Side-chain changes in a minibinder against bacterioferritin BfrA

The target is bacterioferritin BfrA from Mycobacterium tuberculosis.

Target sequence: MQGDPDVLRLLNEQLTSELTAINQYFLHSKMQDNWGFTELAAHTRAESFDEMRHAEEITDRILLLDGLPNYQRIGSLRIGQTLREQFEADLAIEYDVLNRLKPGIVMCREKQDTTSAVLLEKIVADEEEHIDYLETQLELMDKLGEELYSAQCVSRPPT

Starting binder sequence: GAAERAARIARGRRTFFDVARLVLKNGRRARRRAREEHGDNEPIIQAIIRKFDRAFVALQQHVDELLANGQNVTREDLLNFLRARGVMPQ

Predicted structure:
């Protein structure tokens, strides 16, 4: 079926953000693991895979609408050199996504593209959970100091 | 022995972090609700911030005391502790 050009543009803009997030979060997870923060790294890795799932769903939707998914455009990665920088960089991607998708969902409904709106609403809900997680990590770091916060990021010793 | 003591402390710290996350999430929710109802009313927002900051400090002190006394830190105890301070739902 032929999709609305504005909806297809929105879906491709979101796909670019998903591809950017996949790579940024994955590298951050590997850096966290290399630093010994294995429990944190596992969570960050899972977030990267959530973005891959979003990219898959958006790709399928674009193809159904007779569009061409754009995998040649990826945003610049912001690779943080500390946990704080990594959380702030990831959070910035998530805020940009919300700022795009919330008005974009309204536009999808105005174009009577209900299925694209529903897909993007599910993505918004997932991204809001990720934002809540990142904000909580930054607040914990502020409240506890980096030393005590970092201690909770490692695997616990065997018993 | 030393291994059992270390395991007890690690479990207690993990429980603390899990419950501390709830305090922070509830504080953000309370501030958001207040802004929706009262706008950027600075005295109301600051009162919420102080209430949740005091509860966070109290929680940390409570956990530190339990661990120093060789006691187990349980989720139920920490939730009851926070409910008494009005920062957790009943």
């Amino acid at each position: 079926m032929q999709g609305d050009p504005d909806v297809l543009r929105l879906l491709n803009e979101q796909l670019t953000s998903e591809l950017t997030a996949i790579n940024q979060y994955f590298l951050h997870s590997k850096m966290q693991d290399n630093w010994g923060f294995t429990e944190l790294a596992a969570h960050t890795r899972a977030e990267s895979f959530d973005e891959m799932r979003h990219a898959e769903e958006i790709t399928d939707r674009i193809l159904l609408l007779d569009g061409l998914p754009n995998y040649q455009r990826i945003g610049s990665l912001r690779i943080g050199q500390t946990l704080r920088e990594q959380f702030e960089a990831d959070l910035a991607i998530e805020y940009d996504v919300l700022n795009r998708l919330k008005p974009g969902i309204v536009m999808c409904r105005e174009k009577q593209d209900t299925t694209s709106a529903v897909l993007l609403e599910k993505i918004v809900a997932d991204e809001e959970e990720h934002i809540d997680y990142l904000e909580t990590q930054l607040e914990l770091m502020d409240k506890l100091g980096e030393e005590l916060y970092s201690a909770q990021c490692v695997s616990r010793p065997p018993t | 022995g030393a291994a059992e003591r270390a395991a007890r402390i690690a479990r207690g710290r993990r429980t603390f972090f899990d419950v501390a996350r709830l305090v922070l999430k509830n504080g953000r929710r309370a501030r958001r609700r207040a802004r929706e109802e009262h706008g950027d009313n600075e005295p109301i927002i600051q009162a919420i911030i102080r209430k949740f900051d005091r509860a966070f400090v109290a929680l940390q002190q409570h956990v530190d005391e339990l661990l120093a006394n060789g006691q187990n830190v349980t989720r139920e105890d920490l939730l009851n502790f926070l409910r008494a301070r009005g920062v957790m739902p009943q």

All structures and binding effects here are computed, and confirming them would take experiments.

If the binder is given Asp53→Pro, it will likely bind the target worse. Asp53, on the binder's second helix, forms a salt bridge with target Lys143. Proline removes the charge and tends to disrupt helices, and either effect could explain why this variant has no reliable modelled placement. The starting design remains the parent sequence.

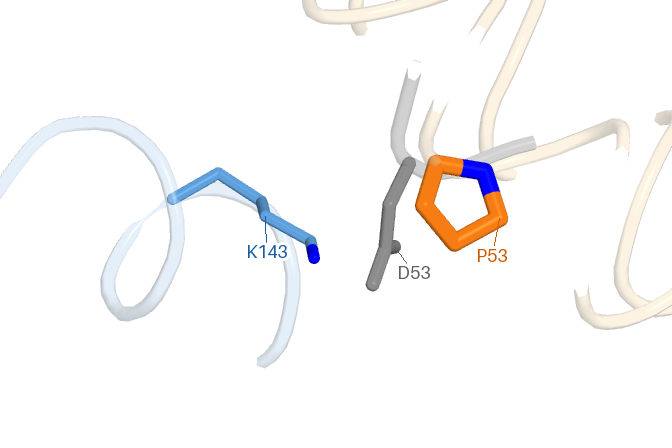
Asp53→Pro beside target Lys143, with the old side chain gray, the new one orange and the target residue blue. Dashes in these pictures mark polar contacts in a single prediction; the text goes by what most predictions agree on, which may be fewer bonds.

The predicted effect of Thr15→Ile on binding is neutral. Neither side chain at this first-helix position makes steady contact with the target. Nearby contacts shift, with binder Arg21 gaining a hydrogen bond to target Gln152 and binder Phe16 leaving target Leu144. The change is not kept.

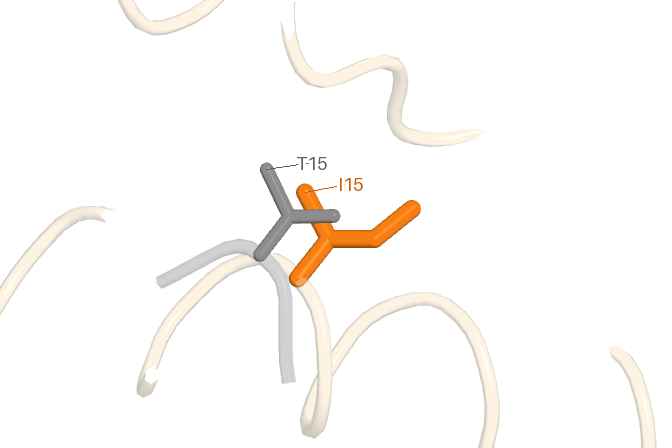
Thr15→Ile, with no target residue near enough to draw.

Provided Arg28→Tyr and Asp53→His are present, the binder's hold is expected to loosen greatly. Arg28, on the first helix, forms salt bridges with target Asp132, Glu135 and Glu139 and a hydrogen bond with target Thr136. Tyrosine cannot complement that acidic patch, nor can histidine replace the negative charge facing target Lys143. No dependable complex emerges, and both changes are dropped with their separate costs unknown.

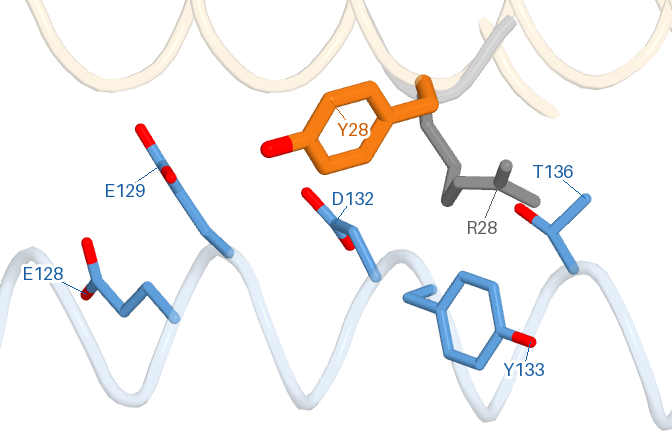
Arg28→Tyr near target Asp132, Tyr133 and Thr136, with the old binder laid onto the new pose.

With Phe17→Asp, the binder will likely bind far worse. Phe17 reaches from the first helix to lie against target Leu144 and Gln152, whereas the aspartate variant cannot be placed with confidence. Burying a small, charged group on this partly nonpolar surface is probably costly, and phenylalanine stays.

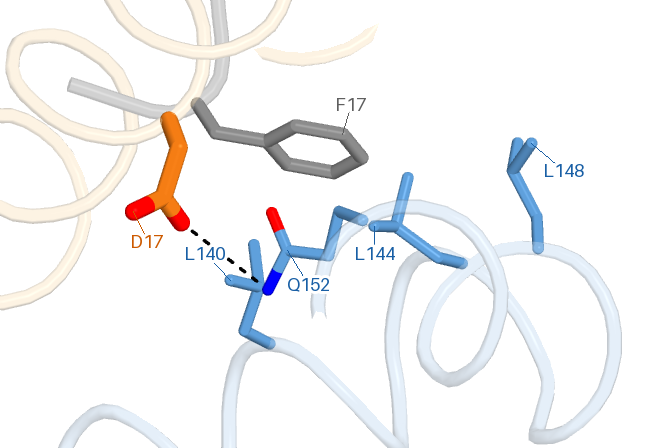
Phe17→Asp among target Leu140, Leu144, Leu148 and Gln152.

The computed effect of Gly1→Ser, Arg14→Lys and Val63→Ala together is neutral. Binder position 1, in a loop, and position 63, on the second helix, have no lasting target contacts before or after. On the first helix, Arg14 lies against the like-charged target Arg156. Lysine still touches that residue and adds a salt bridge to target Glu39, but the set brings no net gain and is left behind.

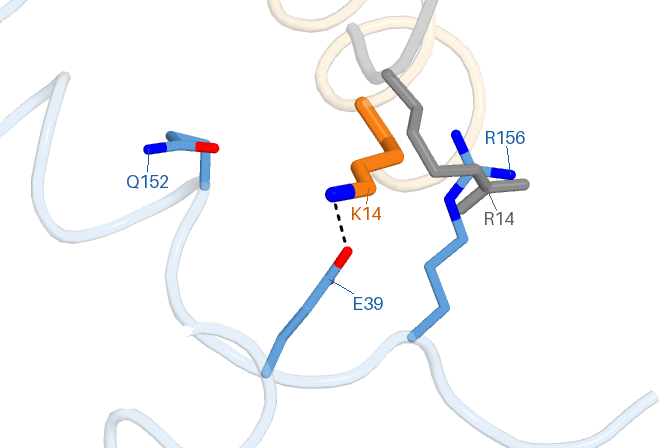
Arg14→Lys with target Glu39, Gln152 and Arg156.

When Arg14→Lys and Lys25→Arg are present, the predicted hold stays about the same. Lys14 again pairs with target Glu39 and now hydrogen bonds to the target backbone at Gln152 and Val154. Farther along the first helix, Arg25 rests against target Asp132 without the salt bridge that lysine made. Gains and losses may cancel, and the parent sequence stands.

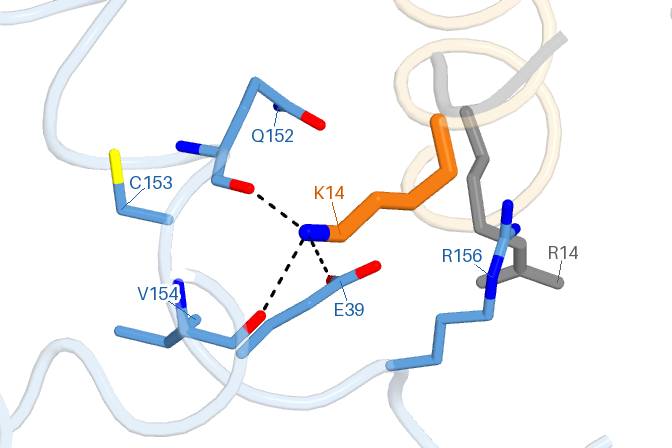
Arg14→Lys with target Glu39, Gln152, Val154 and Arg156.

If the binder is given Phe17→Ser, Arg28→His and Asp53→Glu, it will likely bind far worse. Serine gives up the ring that met target Leu144, and histidine lacks arginine's reach and dependable charge at the acidic patch. Glutamate keeps the charge that faced target Lys143 on a longer side chain. The modelled placement is uncertain, the loss cannot be assigned to one change, and none is kept.

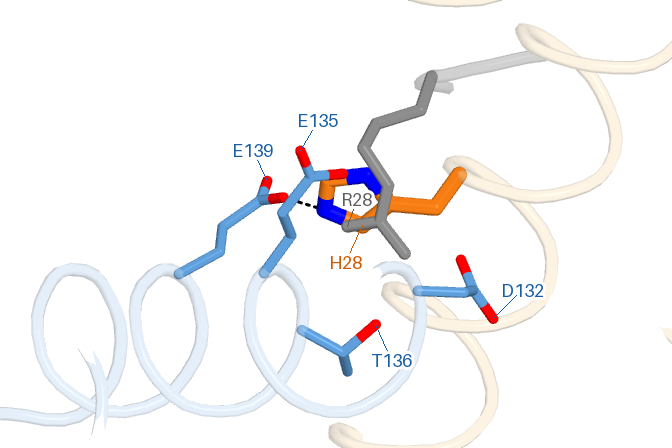
Arg28→His opposite target Asp132, Glu135, Thr136 and Glu139.

The predicted effect of Phe17→Gln is strongly detrimental. The ring that met target Leu144 and Gln152 is gone, and no convincing bound arrangement remains. Glutamine is uncharged, so the shared problem with aspartate is probably the loss of a broad, flat packing surface. The parent sequence is unchanged.

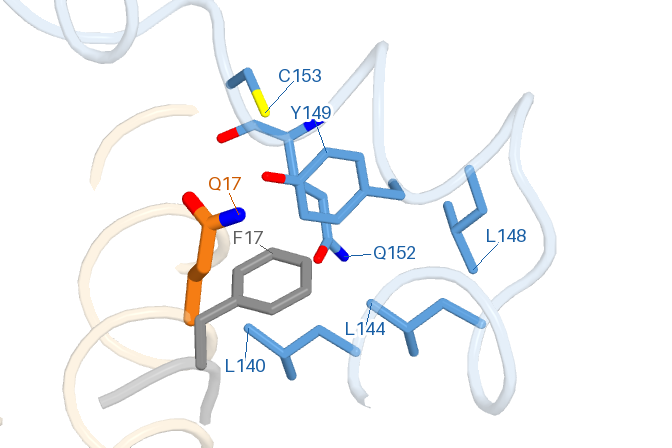
Phe17→Gln among target Leu140, Leu144, Tyr149 and Gln152.

Provided Leu24→Val is present, the binder's hold is expected to tighten. Leu24, on the first helix, sits against target Glu139, Leu140 and Lys143. Valine keeps these neighbours and adds target Thr136, suggesting that a shorter branched side chain seats the helix better. Binder Arg28 loses its salt bridge to target Glu139 and its hydrogen bond to the backbone of target Asp132, apparently a tolerable price. This variant becomes the parent sequence.

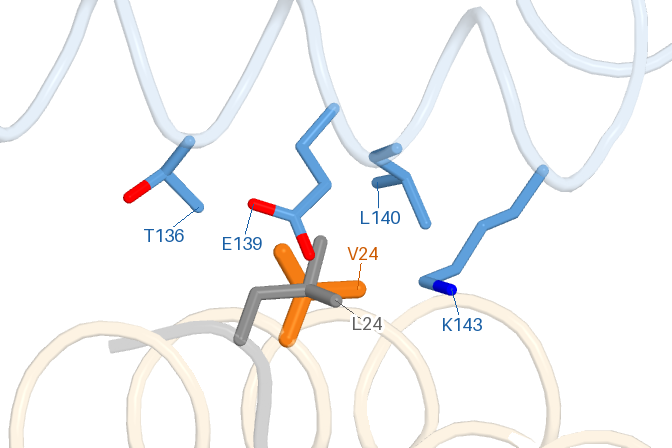
Leu24→Val against target Thr136, Glu139, Leu140 and Lys143.

Given Phe17→His and Arg21→Phe, the binder will likely bind far better. In the parent sequence, first-helix Arg21 contacts only target Leu140, while phenylalanine spreads across target Tyr133, Thr136, Gln137 and Leu140. His17 keeps a flat ring against target Leu140, Tyr149 and Gln152, trades target Leu144 for Cys153, and hydrogen bonds to Gln152. Broader packing and the new polar contact may both contribute, and both changes are carried forward.

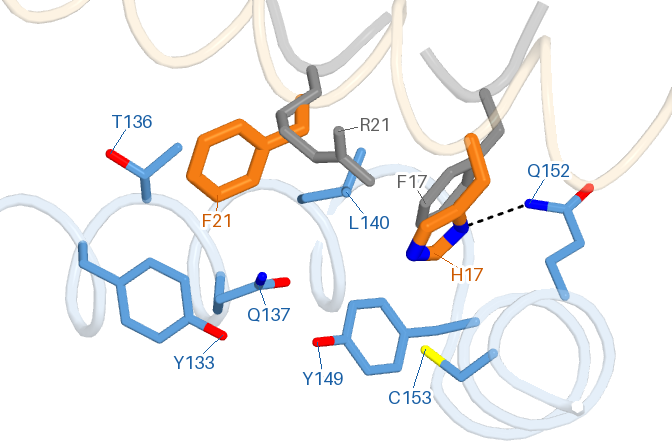
Phe17→His and Arg21→Phe with target Tyr133, Thr136, Gln137, Leu140, Tyr149, Gln152 and Cys153.

The computed effect of Arg13→Leu, Val24→Phe and Arg32→Tyr, all on the first helix, is strongly detrimental. Arg13 only grazes target Gln152, but replacing Arg32 removes a salt bridge to target Asp132, and phenylalanine may crowd the site by target Leu140 where valine outperforms leucine. Without a trustworthy model of the complex, these remain possibilities. The changes are discarded.

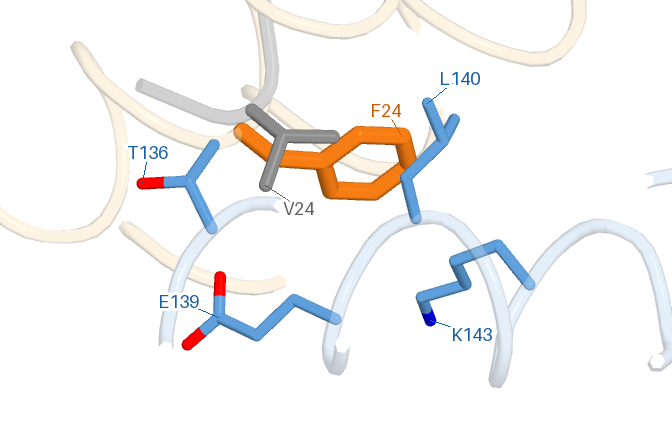
Val24→Phe with target Thr136, Glu139, Leu140 and Lys143.

With Ala20→Leu and Lys25→His on the first helix, the predicted hold loosens greatly. Ala20 just brushes target Leu140, whereas leucine presses against target Leu140 and Leu144. Meanwhile, binder Phe16 loses target Leu144, and binder His17 loses target Leu140 and Cys153, so the added bulk may displace its neighbours. His25 also makes a hydrogen bond to target Asp132 in place of a salt bridge. Either change could be responsible, and neither is kept.

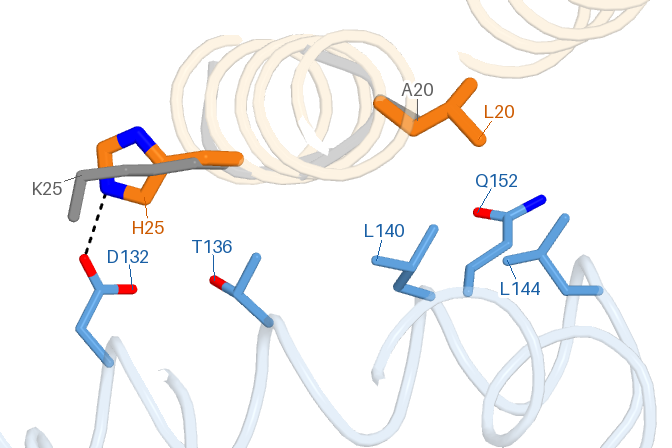
Ala20→Leu and Lys25→His near target Asp132, Thr136, Leu140 and Leu144.

If the binder is given Arg14→Lys, Asp18→His and Lys25→Arg, it will likely bind slightly better. Lys14 replaces glancing contacts with hydrogen bonds to the target backbone at Gln152 and Val154. One helical turn away, His18 hydrogen bonds to target Glu39, where aspartate placed like charges together. Arg25 moves from target Asp132 to Thr136, while binder Arg29 takes up a salt bridge with Asp132. The changes at 14 and 25 were neutral in an earlier parent, so relief of repulsion is a plausible, though unisolated, cause. All three enter the parent sequence.

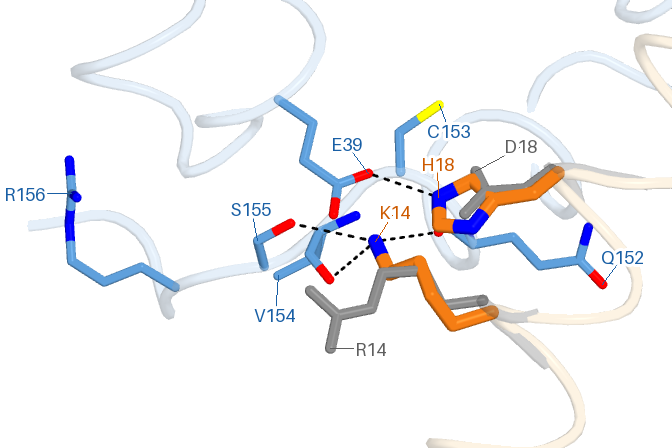
Arg14→Lys and Asp18→His with target Glu39, Gln152, Val154 and Arg156.

The predicted effect of His17→Phe and His18→Asp is neutral. Phe17 regains target Leu144 but gives up target Cys153 and the hydrogen bond to target Gln152, while Asp18 again faces the like-charged target Glu39. The contacts do not fully explain the even result. It suggests that neither histidine is essential and points indirectly to Phe21 for the earlier large gain. The parent sequence is retained.

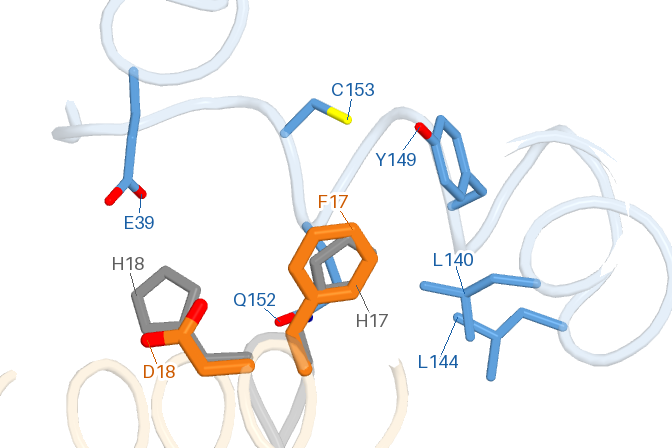
His17→Phe and His18→Asp with target Glu39, Leu144, Gln152 and Cys153.

The best design of the series carries Arg14→Lys, Phe17→His, Asp18→His, Arg21→Phe, Leu24→Val and Lys25→Arg. Its interface is modelled with confidence, and it is predicted to bind far better than the starting design.

Final binder sequence: GAAERAARIARGRKTFHHVAFLVVRNGRRARRRAREEHGDNEPIIQAIIRKFDRAFVALQQHVDELLANGQNVTREDLLNFLRARGVMPQ

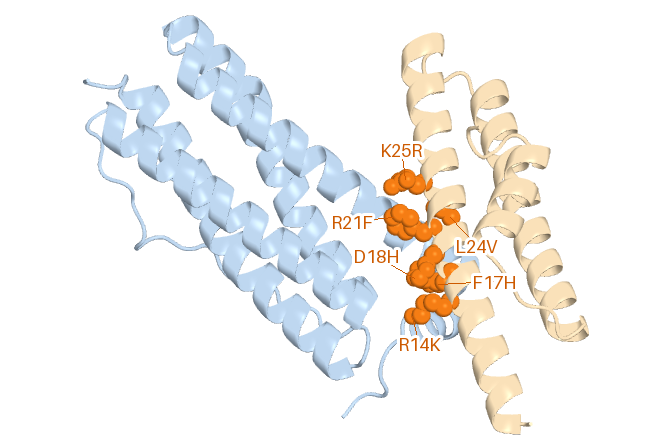
The whole final complex, with the target pale blue, the binder pale orange and side chains that differ from the start as orange spheres.

Against BfrA, the predictions favor a binder helix that covers the surface around target Leu140, with a ring at position 17 (histidine or phenylalanine), phenylalanine at 21 and compact valine at 24. Binder Phe16 and Phe56 extend this packing over target Leu144. Around that core, they favor complementary charges: binder Arg28, supported by Arg29, Arg31 and Arg32, faces target Asp132, Glu135 and Glu139, while binder Asp53 pairs with target Lys143. Hydrogen-bonding side chains at binder positions 14 and 18 appear to be minor refinements.

The predictions disfavor polar side chains without a ring at binder position 17 and proline at 53. On the weaker evidence of combined changes, they also argue against extra bulk at 20 or 24 and against removing positive charges opposite the target's acidic patch.